A protein surface of charged loops beside a few strands poses a hard chemical problem: its polar groups are already well served by water, and a binder has to repay the cost of displacing it. The site considered here, on formamidopyrimidine-DNA glycosylase from Bacteroidota, mixes acidic, basic and aromatic side chains with exposed backbone. The binder is a nanobody. All structures and outcomes below come from computed models and an assessment of their interfaces, not from measurement.

Target sequence: MPELPDLEVFQQNLSAALQNKKLQEIEVPVTKHLKVKVAVLKKALEGQKLEKIARHGKELFFYFGKNHVLAMHMMLHGKLYLLKKNEEQKFTIATLRFTGGISLALTDFQRAAHLTLDPPEKEAPDALSKEFNDKYLQEQLAKKKTTIKKYLTDQKNVLGIGNAYADEILYTAKISPFSVGKAIPPKMLKDLVTATRKVLKDAIKKINKTHPGITNGEVRDFMQVHVPKKEKSPGGYPIQHVDKGGRTYFTEEQELYS

Starting nanobody: EVQLVESGGGLVKPGGSLRLSCAASGFKIEFYNMAWFRQAPGKEREFVSAIADDGRIYYADSVKGRFTISRDNAKNSLYLQMNSLRAEDTAVYYCARLNRYANGFGVKNVVYWGQGTLVTVSS

Numbering runs sequentially along each chain, without an antibody scheme. At the start, CDR3 makes most of the contacts, while Phe31 of CDR1 rests against target Lys130 and Glu131. Each trial alters the parent, meaning the best design so far, and is compared with it.

Trial 1 makes R97M in CDR3, where Arg97 forms a salt bridge with target Glu121. The substitution is expected to reduce affinity greatly, and the variant cannot be placed reliably on the target. Methionine is long but uncharged, so losing the ion pair is the likely cause.

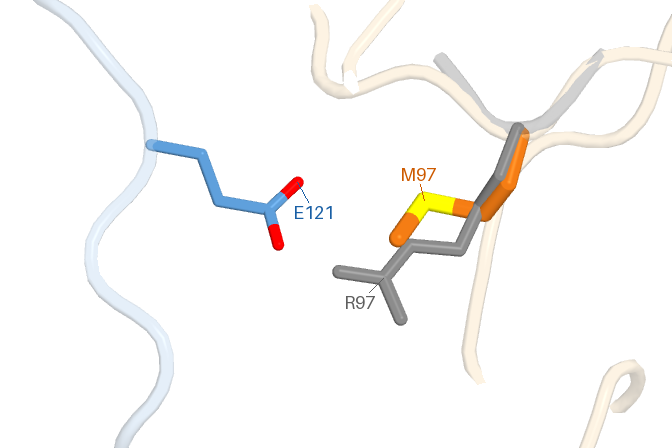
R97M laid onto the parent's pose near target Glu121, with the old side chain gray, the new one orange and the target's residues blue. Dashes in these pictures mark polar contacts in a single prediction; only those that persist from model to model count as bonds in the text.

Trial 2 tests L98I at the next position, where Leu98 only grazes target Glu121. The variant outperforms the parent in silico and takes its place. Ile98 is just as peripheral, but its neighbors adjust: Arg100 gains a hydrogen bond to the backbone of target Glu123, Tyr101 meets target Pro120, and the Gly104 backbone bonds to target Asn67. Binder Asn103 gives up contacts with target Gly65 and Lys66. The β-branched side chain may act by biasing the shape of the loop.

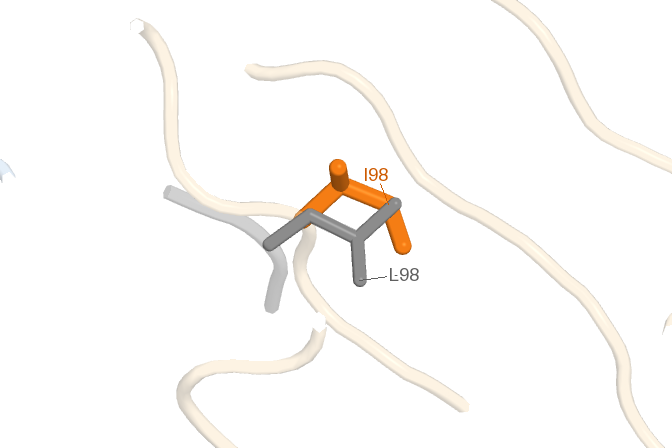
L98I, with no target residue near enough to draw.

In trial 3, Y101Q replaces a CDR3 tyrosine that lies against target His56, Phe61, Pro120, Glu121 and Lys122. It also hydrogen-bonds to the Lys122 backbone and, through its own backbone, to target Tyr63. The variant is predicted to bind far more weakly. No dependable pose emerges, probably because glutamine cannot supply the broad packing surface of the ring.

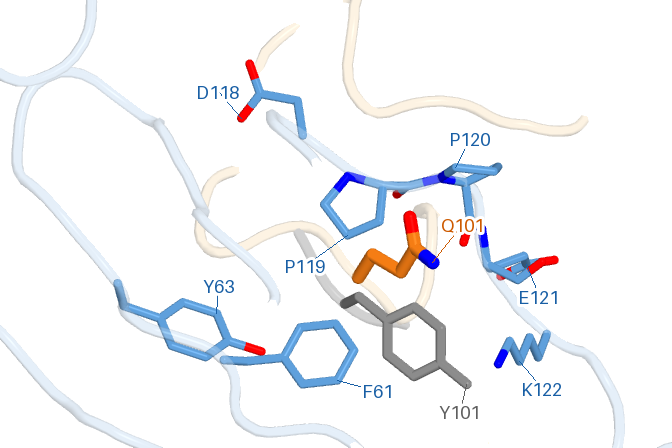
Y101Q laid onto the parent's pose, among target Phe61, Tyr63 and Asp118 to Lys122.

Trial 4 is R100W, also in CDR3. Arg100 pairs with target Glu131, hydrogen-bonds to the backbone of target Lys122 and Glu123, and uses its own backbone to bond to target Glu121. The substitution is predicted to diminish binding sharply, leaving the pose uncertain. Tryptophan cannot form the salt bridge, and its rigid bulk may fit this polar loop poorly.

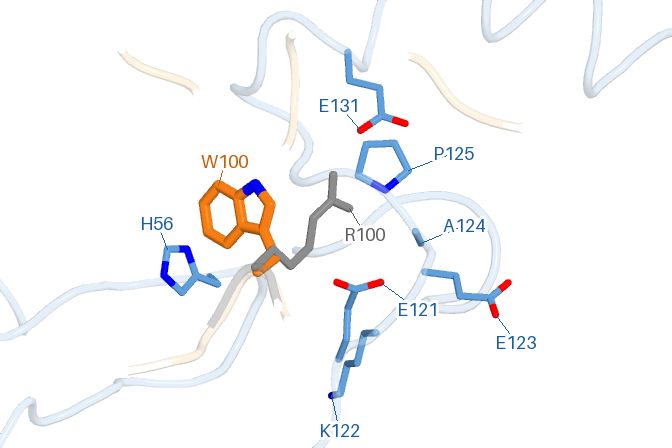
R100W beside target His56, Glu121 to Pro125, and Glu131.

Trial 5, Y112V, changes a CDR3 tyrosine that brushes target Glu123. Predicted binding is about the same, and the parent stays. Val112 makes no lasting contact, which suggests that the ring contributes little at this edge.

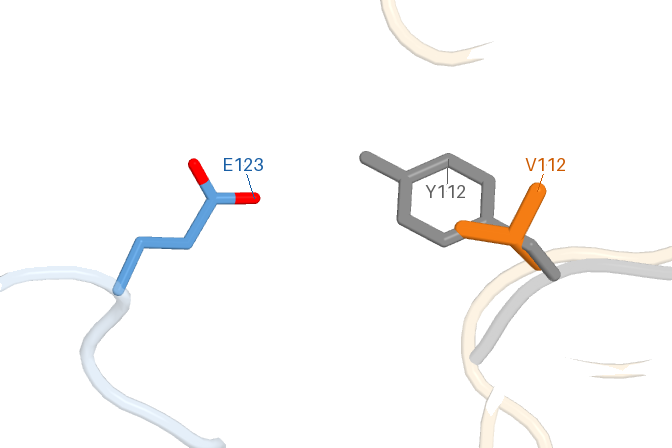
Y112V near target Glu123.

Trial 6 introduces G106L at a CDR3 glycine in marginal contact with target Asn67. This is expected to enhance affinity, and it joins L98I in the parent. Leu106 now lies against Asn67, and binder Asn103 regains its bond to the target Gly65 backbone and packs against target His68. Binder Gly104 and Asn109 lose hydrogen bonds to Asn67. Added packing and a less flexible loop plausibly outweigh those losses.

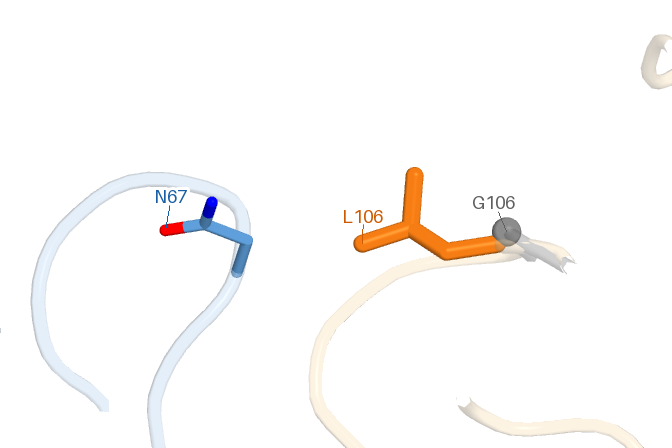
G106L next to target Asn67.

Trial 7 moves to CDR1 with Y32R, where Tyr32 lightly touches target Glu121 and Glu123. The variant underperforms badly in silico and has no trustworthy pose. Arginine would seem to suit these acidic neighbors, so the contacts do not explain the result.

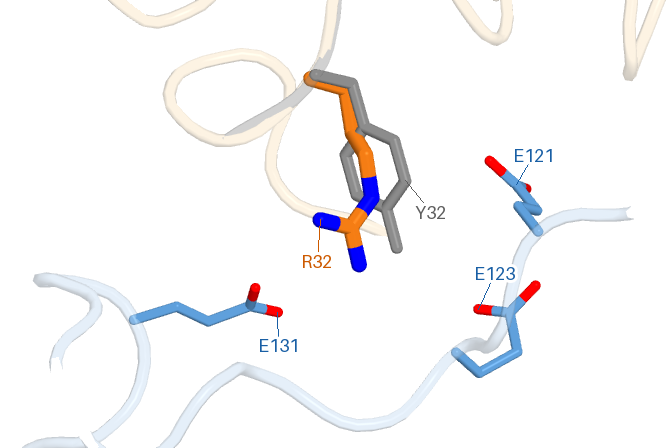
Y32R laid onto the parent's pose, near target Glu121, Glu123 and Glu131.

Trial 8 combines A102F and N103Y in CDR3. Ala102 skims target Tyr63 and Val69. Asn103 nestles against target Tyr63, Lys66, Asn67 and His68, and hydrogen-bonds to the backbone of Phe64, Gly65 and His68. Together the substitutions are expected to reduce affinity steeply. The pose shifts: Phe102 meets target Val69 and Asp118, Tyr103 keeps only target Tyr63, and binder Phe31 leaves target Lys130. The rings may be too large for the original fit, though neither can be blamed alone.

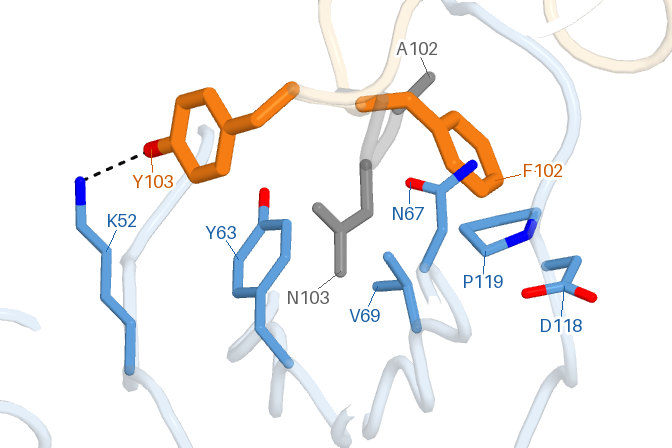
A102F and N103Y, with the parent laid onto the new pose, near target Tyr63, Asn67, Val69 and Asp118.

Trial 9 makes I29V at a CDR1 position with no persistent target contact. Expected affinity is essentially unchanged, so the parent is retained. Val29 also makes no steady contact, and trimming a single carbon appears harmless here.

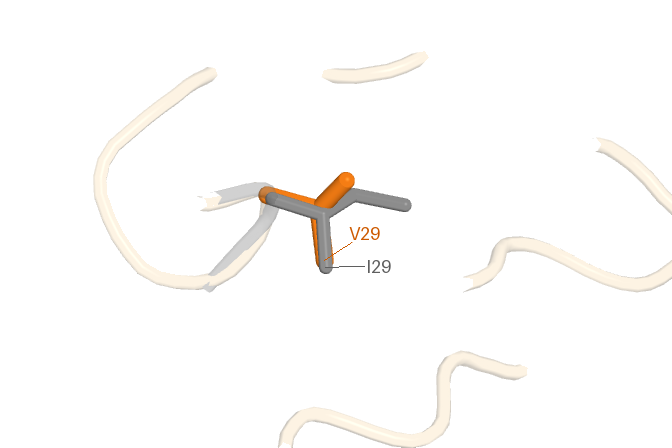
I29V, with no target residue within drawing range.

Trial 10 pairs F31R with Y101R. Phe31 rests on target Lys130 and Glu131, while Tyr101 sits between target His56, Phe61 and the Pro120 to Lys122 stretch. Much weaker binding is predicted, with no reliable pose. Positive charge apparently cannot stand in for aromatic packing, although the effects of the two substitutions cannot be separated.

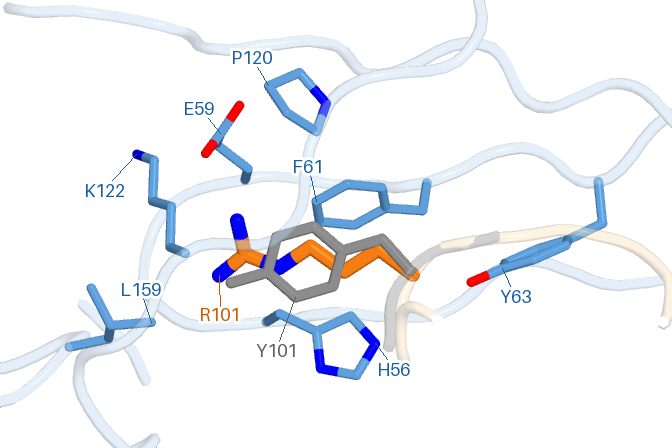
Y101R among target His56, Glu59, Phe61, Tyr63, Pro120 and Lys122.

Trial 11 tests R100T. In the current parent, Arg100 forms a salt bridge with target Glu131 and bonds through its backbone to target Glu121. The variant is predicted to bind more weakly. Thr100 keeps the backbone bond and adds packing and a hydrogen bond with Glu121, while binder Tyr32 bonds to target Glu131. A small polar residue seems better tolerated than tryptophan, but neither replaces the charge and reach of arginine.

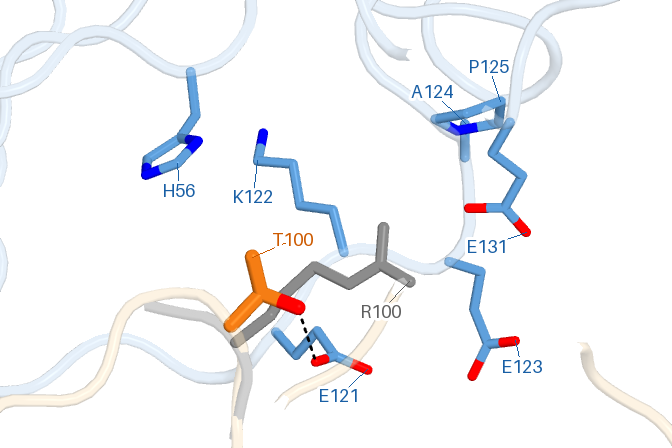
R100T beside target His56, Glu121 to Pro125, and Glu131.

In trial 12, N99L alters a CDR3 asparagine that hydrogen-bonds to the backbone of target Pro119 and leans on target Glu121. The substitution is predicted to diminish binding severely, and the model settles on no clear pose. Leucine is similar in size but its side chain cannot donate a hydrogen bond, which points to the amide as the important feature.

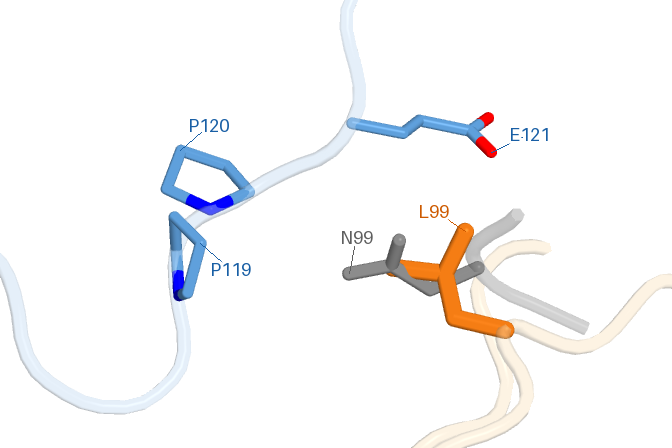
N99L laid onto the parent's pose, by target Pro119, Pro120 and Glu121.

Trial 13 makes Y32R together with A52D. Tyr32 only grazes target Glu121 and Glu123, and Ala52, in CDR2, has no stable target contact. The pair is predicted to boost binding, and both enter the parent. Arg32 forms salt bridges with target Glu121, Glu123 and Glu131 and bonds to the Glu123 backbone. Binder Lys28 now pairs with target Glu139, and Arg100 adds a salt bridge to target Glu121 and a bond to the Lys122 backbone. Binder Tyr101 and Val111 give up some contact.

Trial 7 puts Y32R alone into the same parent, so the difference between these variants lies with Asp52, which itself makes no steady target contact. It may influence loop conformation or offset the added charge, but the contacts do not show how, and A52D is not tested alone.

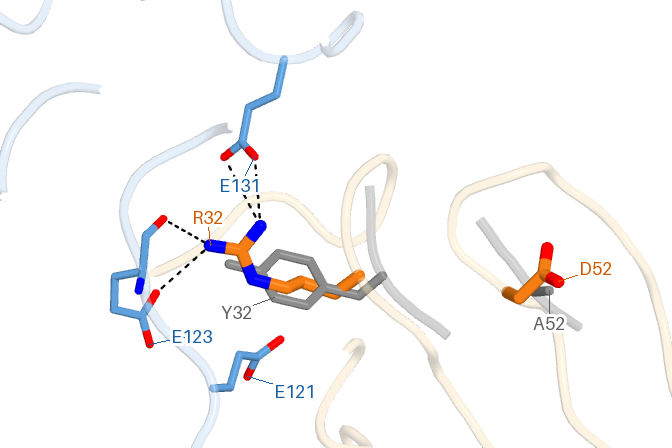
Y32R and A52D, with target Glu121, Glu123 and Glu131.

Trial 14 combines R97E and Y101F. Arg97 now pairs with target Glu121 and Glu123, while Tyr101 lies against target His56, Phe61, Glu121 and Lys122 and keeps its backbone bond to Tyr63. In silico the variant underperforms by a wide margin and lacks a credible pose. Repulsion between carboxylates is a likely contributor, consistent with trial 1, but the missing tyrosine hydroxyl may matter too.

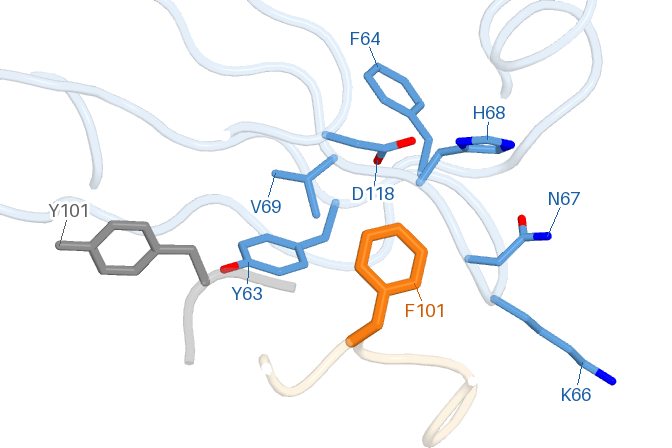
Y101F laid onto the parent's pose, with target Tyr63, Asn67, His68, Val69 and Asp118.

Trial 15 is N103T, at the asparagine that fits along target Tyr63 to His68 and bonds to the backbone there. This substitution is expected to reduce affinity. Thr103 touches only target Lys66 and Asn67, without those hydrogen bonds. Binder Leu106 loses target Asn67, although Tyr101 regains target Pro120. Threonine is polar, but it probably lacks the reach and geometry of the amide.

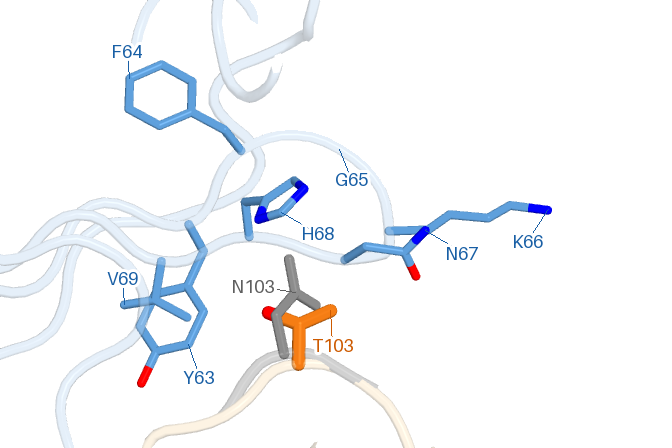
N103T against target Tyr63 to Val69.

Trial 16 places G55D in CDR2, where Gly55 has no regular contact with the target. The variant performs about as well as the parent in silico and is not carried forward. Asp55 finds no steady partner either, and presumably faces solvent.

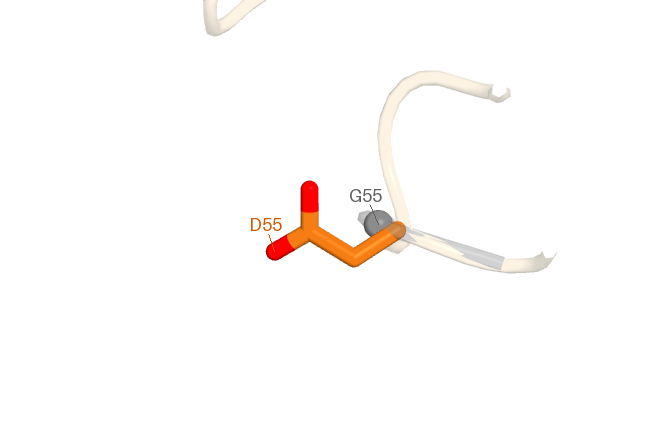
G55D, with no target residue close enough to show.

The best design overall is that of trial 13, carrying Y32R, A52D, L98I and G106L. It is predicted to bind far more tightly than the start, and its interface is modelled with confidence.

Final nanobody: EVQLVESGGGLVKPGGSLRLSCAASGFKIEFRNMAWFRQAPGKEREFVSAIDDDGRIYYADSVKGRFTISRDNAKNSLYLQMNSLRAEDTAVYYCARINRYANGFLVKNVVYWGQGTLVTVSS

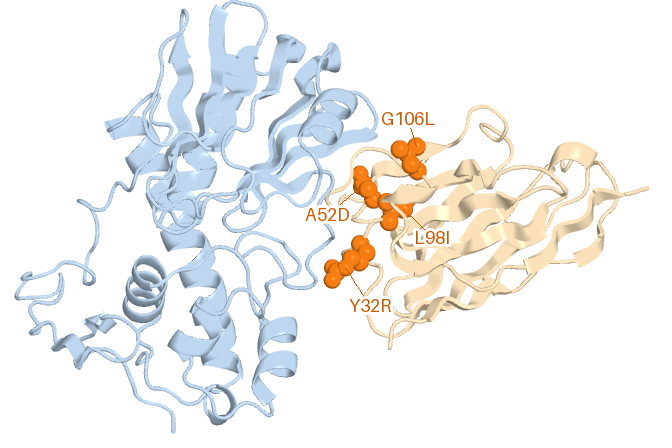
The whole final complex, with the target pale blue, the binder pale orange and the side chains that differ from the start as orange spheres.

The predictions favor a binder that meets target Glu121, Glu123 and Glu131 with arginines at positions 97, 100 and 32, the last only in the company of Asp52. They favor tyrosine at 101 against target His56 and Phe61, and asparagines at 99 and 103, whose amides bond to exposed target backbone. Isoleucine at 98 and leucine at 106 support this arrangement, while binder Lys28, Phe31 and Lys108 add contacts around it. The substitutions tried at binder positions 29, 55 and 112 make little difference. The changes to avoid, on these predictions, are removing the positive charge at 97 or 100, replacing the ring at 101 with a flexible polar chain, giving up the amide at 99 or 103, and crowding 102 and 103 together with aromatic rings.